# Editing a minibinder against bacterial dephospho-CoA kinase

The target is bacterial dephospho-CoA kinase: MRTIALTGRIGSGKSTVATVLASRGAAVIDADSVVHDLYREDVGLRRALEGRFGASVMAPDGVNRAALGAIVFADPSARRDLEMLVHPRVHAQQDLFLERSRALGLPAAVIEAVKIVESGGSDRCDELWIVVADTAIVLDRLEGRGMSREEARRRMSSQGSVGAWIDQFVSASMRLGKSRPVLVIDNSSTIEQTSSQIERFA

The starting binder is: MSEEELRERNLEGFLFILRPVVRPFLEAMKGATRIHAFKKGDRYYIEVENEASEYKESWTLEELMKRYEEEKRKAQ

Co-folded model of the target and the binder:
Amino acid sequence: MRTIALTGRIGSGKSTVATVLASRGAAVIDADSVVHDLYREDVGLRRALEGRFGASVMAPDGVNRAALGAIVFADPSARRDLEMLVHPRVHAQQDLFLERSRALGLPAAVIEAVKIVESGGSDRCDELWIVVADTAIVLDRLEGRGMSREEARRRMSSQGSVGAWIDQFVSASMRLGKSRPVLVIDNSSTIEQTSSQIERFA
Amino acid sequence: MSEEELRERNLEGFLFILRPVVRPFLEAMKGATRIHAFKKGDRYYIEVENEASEYKESWTLEELMKRYEEEKRKAQ
């Protein structure tokens, strides 16, 4: 079974690539959905968050993400403490997902996340797939979602670079003594053209 | 020199060459780009392939280190 770390730039259409991989028989897990599920369903995590950050970060249906975000915003220590509580639980769910997918004999399993390289989640994968699109296309897509062009450019410039993701993943591969390809998928055009790229390298 | 130190030097030279080779494909070229670093026999290779331009190039570790040392010398 191939394990694929799937990430992408803002507005690149990472979910389009995930959908195509799923249609070809891959199992897909969305790490952001895992965090949301953990906030709702993991009593130990909710207790730990309340203990560390107070009742203000709690909500009836899980965690008040806006309140939690405000606390960790300019406080690196608070952010690190949050990550130490959340990341091990996310990684455990991803490990269970990979184990179940392998036991089913699936051809591939995909871990989809925005920060999969930075979080270390890509270390458990055989391959890194990065979805990109032309800047003009991304700006048009983000404006179509109601984002101003100025805000779109600001969000694009604040995100990690594709080059930095490649560097980090290749560095980890060499330290691990592993042969792991990186694939950059161009999602600037039609879904058919994106699917053709996936079919060639899948 | 320890095996770990040799590995770190090889990584430094590898990334030094990888960045300028890959960047034009990420910024200017369309279609998929594949980057694969691998070992075959006693040699270490990097391969870069771009679908749309039909570009494909491979280097050995020795070629990468030679270029890295040449560029490092020019920067002095």

All structures and binding outcomes here come from computational predictions, not measurements.

## I35L

In the starting design, our baseline, the binder's I35 lies in its first strand, touching the target's V182 and sharing a backbone hydrogen bond with it. The I35L variant is predicted to bind less tightly than the baseline. No reliable binding geometry emerges. Leucine is the same size but lacks the beta branching that suits strands, which may matter here.

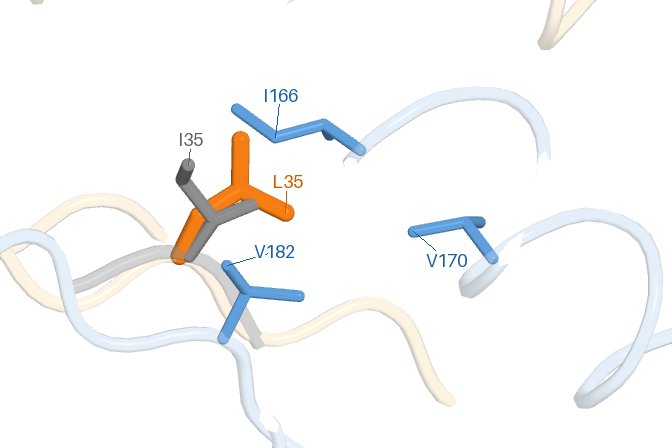
I35L near target I166, V170 and V182, with the old side chain gray, the new one orange and target residues blue. Throughout, dashed lines are the polar contacts of just the one model drawn; the discussion ignores those that don't recur across predictions.

## T33P

On the same strand, T33 pairs its backbone with the target's V184. Compared with the baseline, the binder carrying T33P shows a large loss of predicted affinity. Its placement is uncertain, but proline has no backbone NH to donate and probably disrupts the pairing.

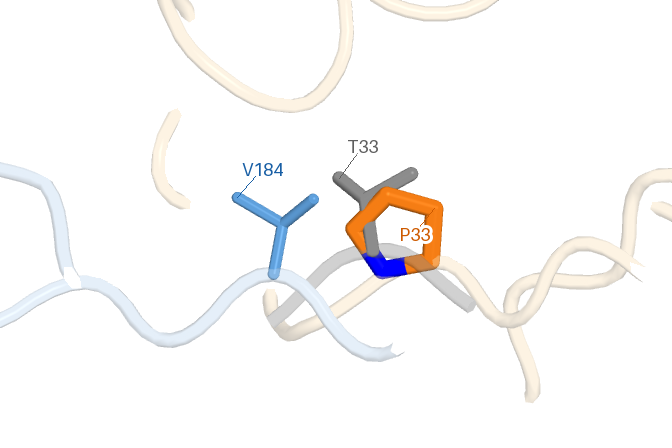
T33P beside target V184.

## A32F

Just before that strand, A32 touches the target's Q197 and F201, and its backbone hydrogen-bonds to Q197. With A32F, the modelled association deteriorates. The prediction settles on no clear arrangement, perhaps because a phenyl ring needs more room than this spot offers.

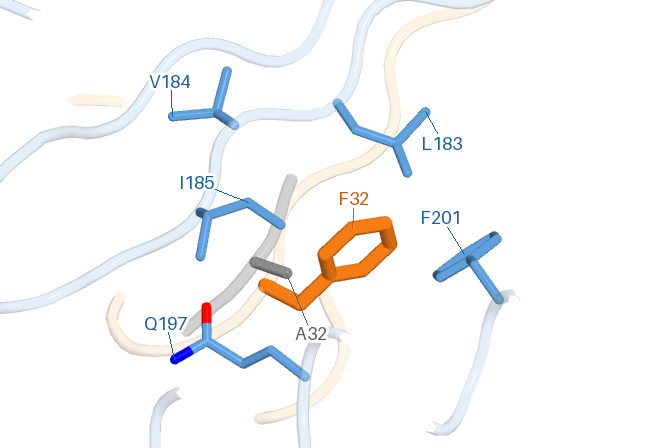
A32F near target L183, Q197 and F201.

## R34I

The binder's R34, in the first strand, rests against the target's F201. With R34I, predicted binding comes out weaker than for the baseline. There is no dependable structure to inspect, though isoleucine may be too short to meet the ring as arginine does.

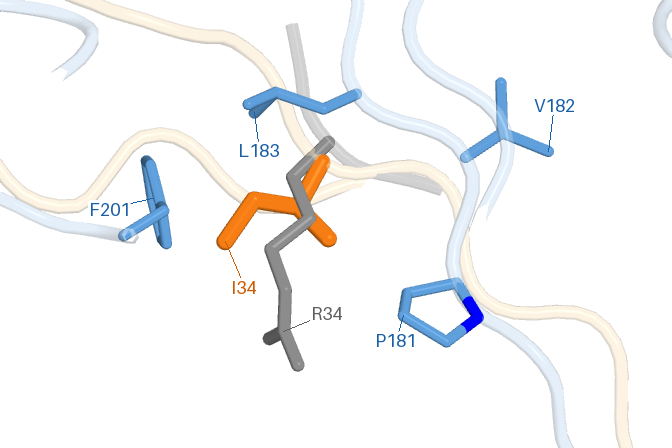
R34I near target P181, L183 and F201.

## A32S

This replacement adds a hydroxyl to A32, the loop residue against the target's Q197 and F201. Owing to A32S, the modelled complex weakens. Serine keeps alanine's contacts, while the binder's E49 loses F201 and its E51 gains a salt bridge to the target's R200. Since phenylalanine also fares poorly, the position probably prefers something both small and nonpolar.

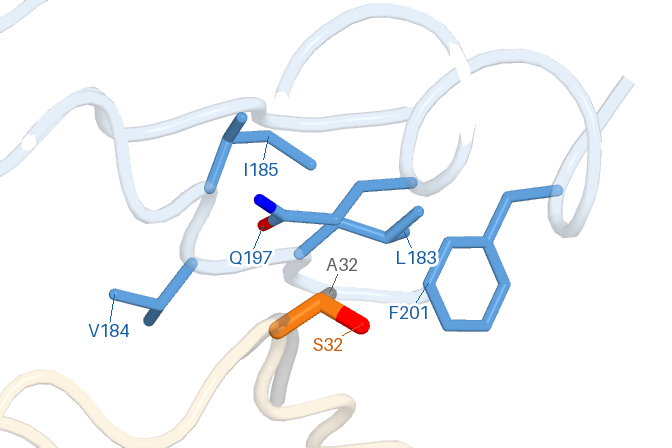
A32S near target L183, Q197 and F201.

## E49I

In the binder's second strand, E49 forms a salt bridge with the target's R200 and touches F201. Variant E49I behaves as a severely compromised binder in the prediction. It cannot be placed reliably, and losing the charge that pairs with R200 is a plausible cause.

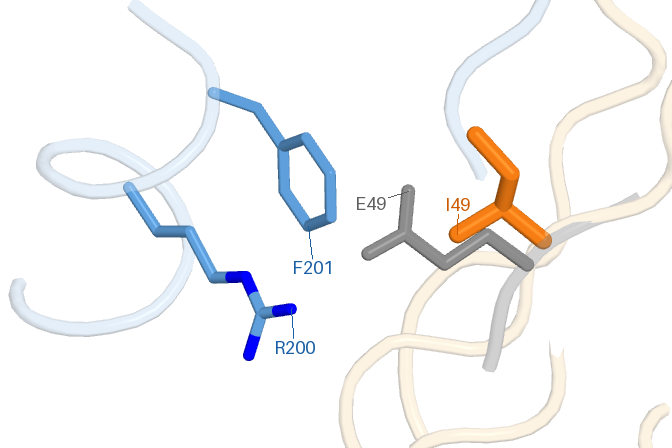
E49I near target R200 and F201, with the variant laid onto the earlier design's pose.

## L15Y

L15, in the binder's first helix, leans against the target's D167. The L15Y variant is predicted to bind about as tightly as the baseline, which stays unchanged. Tyrosine reaches the target's G163 and I166 and makes a hydrogen bond involving backbone with D167, while the binder's M29 picks up D186. However, the binder's R19 loses its salt bridge to D167, and L26 loses the target's V162. These changes may cancel out.

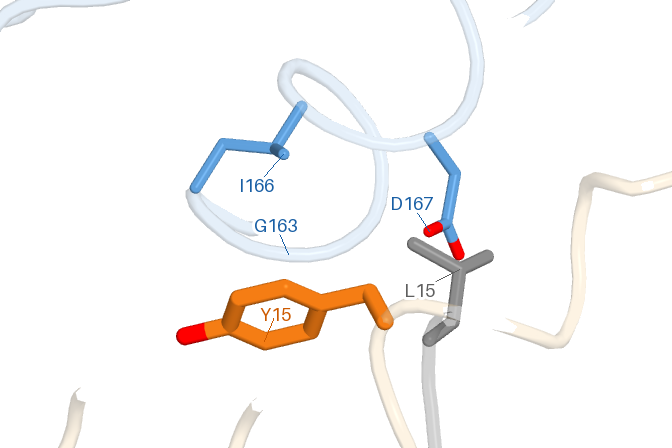
L15Y near target G163, I166 and D167, with the old binder laid onto the new pose.

## F14L

Next door, F14 touches V170 and M174 on a target helix. Relative to the baseline, the binder carrying F14L shows essentially no change in predicted affinity, and the replacement is not kept. Leucine retains only V170, and the binder's L11 also lets go of M174, while R19 sits less snugly against the target's D167. The aromatic ring appears dispensable.

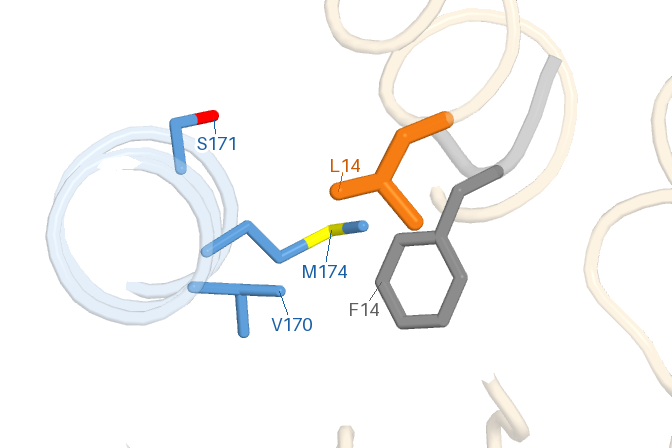
F14L near target V170, S171 and M174.

## G31T

The binder's loop residue G31 hydrogen-bonds through its backbone to the target's D186. With G31T, the predicted association deteriorates sharply. No trustworthy arrangement results. Glycine can adopt backbone angles that threonine resists, and this loop may need them.

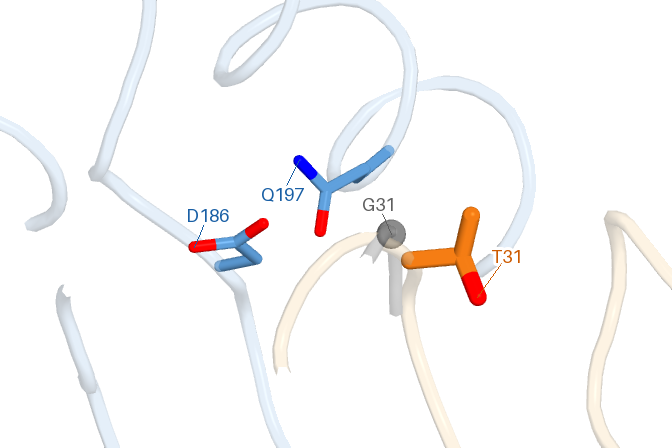
G31T near target D186 and Q197.

## R34S

This design puts a small polar residue in place of R34, which lies against the target's F201. With R34S, computed binding comes out far weaker than for the baseline. The geometry is again unresolved. Serine is shorter than isoleucine and fares worse, which suggests that reach matters, although both also remove a positive charge.

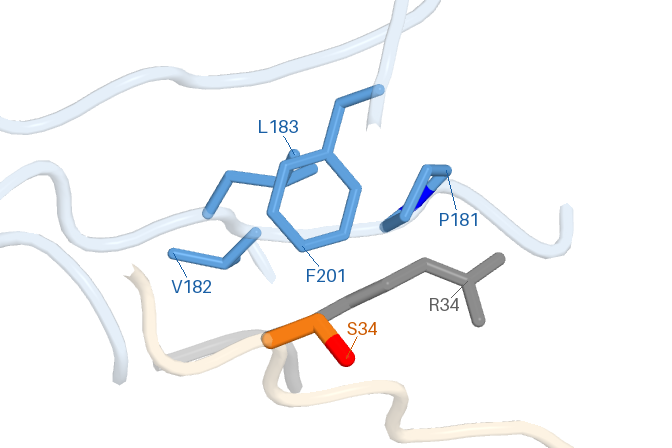
R34S near target P181, L183 and F201.

## E51D

E51 sits in a binder loop and touches the target's R200. Owing to E51D, the modelled complex strengthens, and this design becomes the baseline. Aspartate contacts both R200 and F201, although the binder's R19 sits less closely against the target's D167. The shorter side chain may fit this corner better while keeping a negative charge near the arginine.

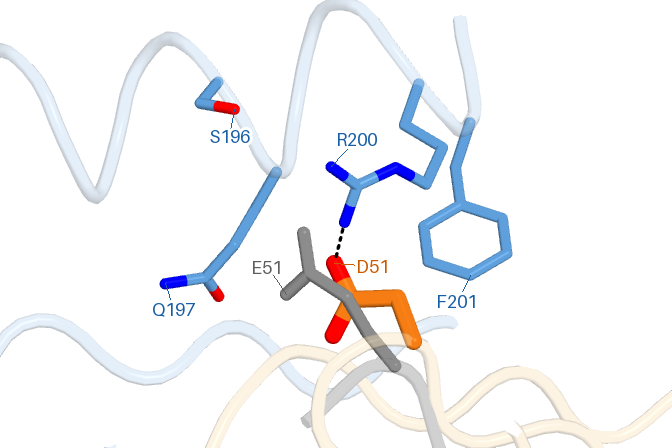
E51D near target Q197, R200 and F201.

## D51Y

The newly installed D51, touching the target's R200 and F201, now gives way to an aromatic residue. Variant D51Y is predicted to be a poorer binder, so aspartate stays. Tyrosine touches the same two residues, but the binder's R34 and E49 both lose F201. The ring likely crowds its neighbors, and it offers R200 no countercharge.

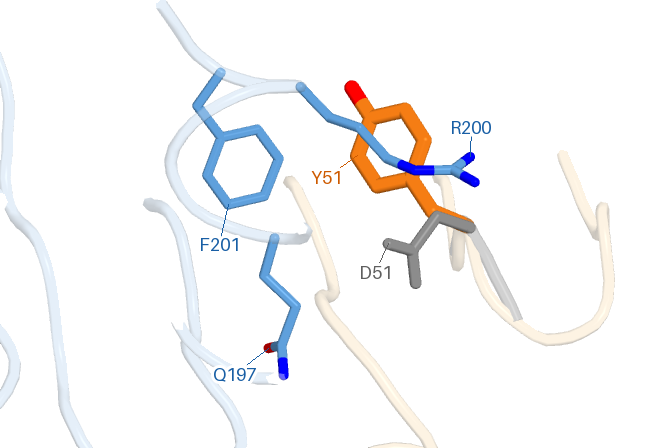
D51Y near target Q197, R200 and F201.

## T33D

Here an acidic residue replaces T33, the backbone partner of the target's V184. The T33D variant is expected to bind far less tightly than the baseline. Its position on the target is unclear. Aspartate is a poor strand former, and its charge may be unwelcome beside valine.

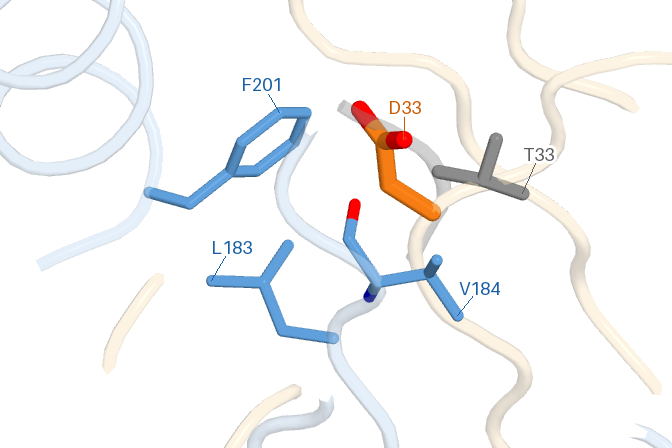
T33D near target L183, V184 and F201, with the variant laid onto the earlier design's pose.

## F14V

The baseline still has F14 against the target's V170 and M174. By comparison, the binder carrying F14V shows a large gain in predicted affinity and becomes the new baseline, retaining E51D. Valine touches only M174, and the binder's R7 now reaches the target's R175. A smaller side chain may let the helix settle better. Leucine brought no such gain before E51D was added, though, and the contacts alone do not explain the size of this one.

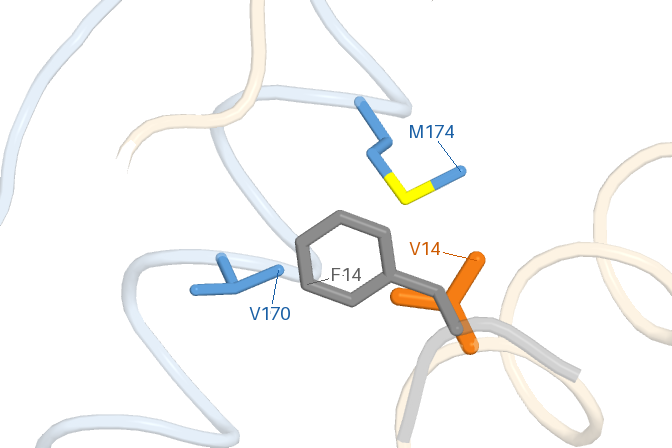
F14V near target V170 and M174.

## T33I

This replacement keeps the beta branching of T33, which pairs with the target's V184, but removes its hydroxyl. With T33I, the modelled association worsens. Isoleucine preserves the backbone hydrogen bond and even adds contact with V184, so the contacts do not account for the loss. It costs less than proline or aspartate did, consistent with a need for a good strand former, but threonine's size or hydroxyl may also count.

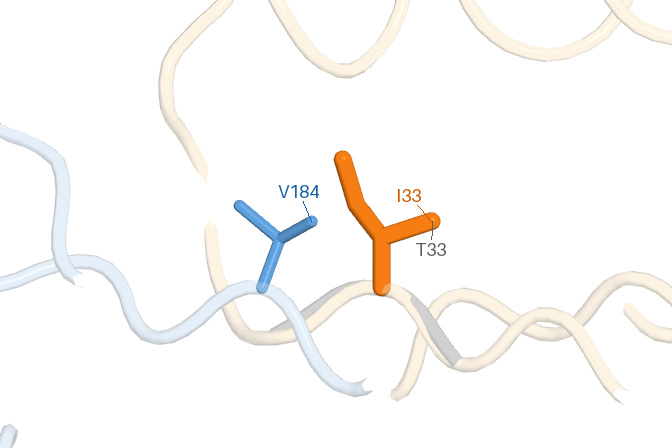
T33I beside target V184.

## E54V

E54, in the binder's third strand, has no lasting contact with the target. With E54V, predicted binding comes out stronger than for the baseline, and the replacement is kept. Valine makes no steady contact either, but others shift. The binder's L15, R19 and M29 gain contact with the target's V170, D167 and D186, respectively. Meanwhile R7 loses the target's R175, and L26 loses V162 and I166. The effect is presumably indirect, perhaps through valine stabilizing the binder's sheet.

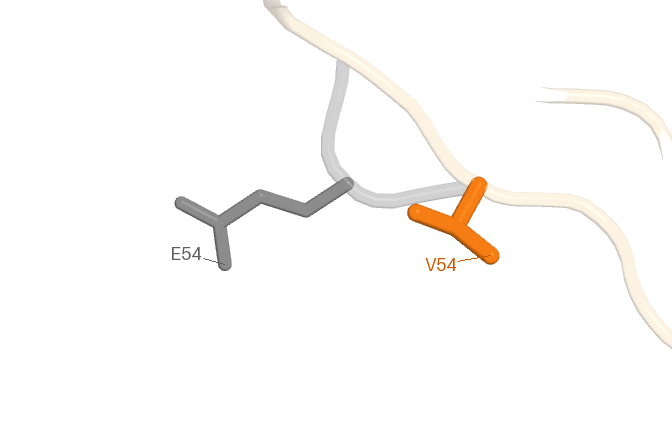
E54V, with the old binder laid onto the new pose and no target residue close enough to draw.

## The resulting binder

The best design combines F14V, E51D and E54V: MSEEELRERNLEGVLFILRPVVRPFLEAMKGATRIHAFKKGDRYYIEVENDASVYKESWTLEELMKRYEEEKRKAQ

It is predicted to bind far better than the starting design, with a confidently modelled interface.

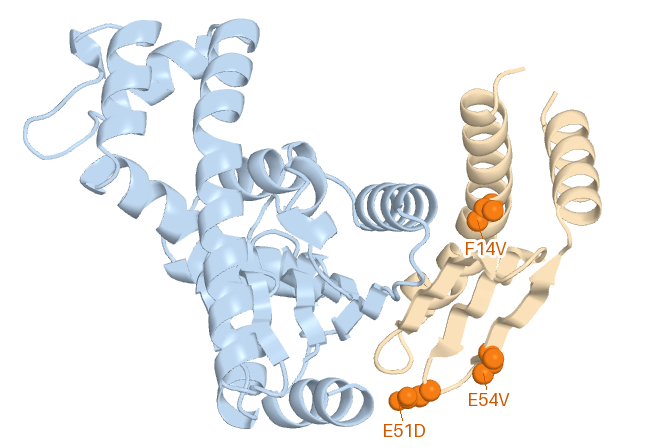
The whole final complex, with the target pale blue, the binder pale orange and side chains that differ from the start as orange spheres.

## What this target wants

The predictions favor a binder strand that pairs with the target's, with T33 opposite V184 and I35 opposite V182. Both binder residues are beta-branched, and every replacement tried for them lowers predicted binding. The preceding loop does best with glycine at 31 and a small nonpolar alanine at 32, against the target's Q197 and F201.

Around the target's R200 and F201, the models favor a long arginine at binder position 34, glutamate at 49 and a short aspartate at 51. In the final complex, both acids form salt bridges with R200.

The binder's first helix appears more tolerant. Its L11, V14, L15 and L18 cover the target surface around V170 and M174, flanked by salt bridges from binder E8 to target R175 and from binder R19 to target D167. Valine is the preferred residue tried at 14, and it also helps at 54, away from the target.

The predictions argue against proline or aspartate at binder position 33, threonine at 31, bulky rings at 32 or 51, shortening R34, and removing the charge at 49.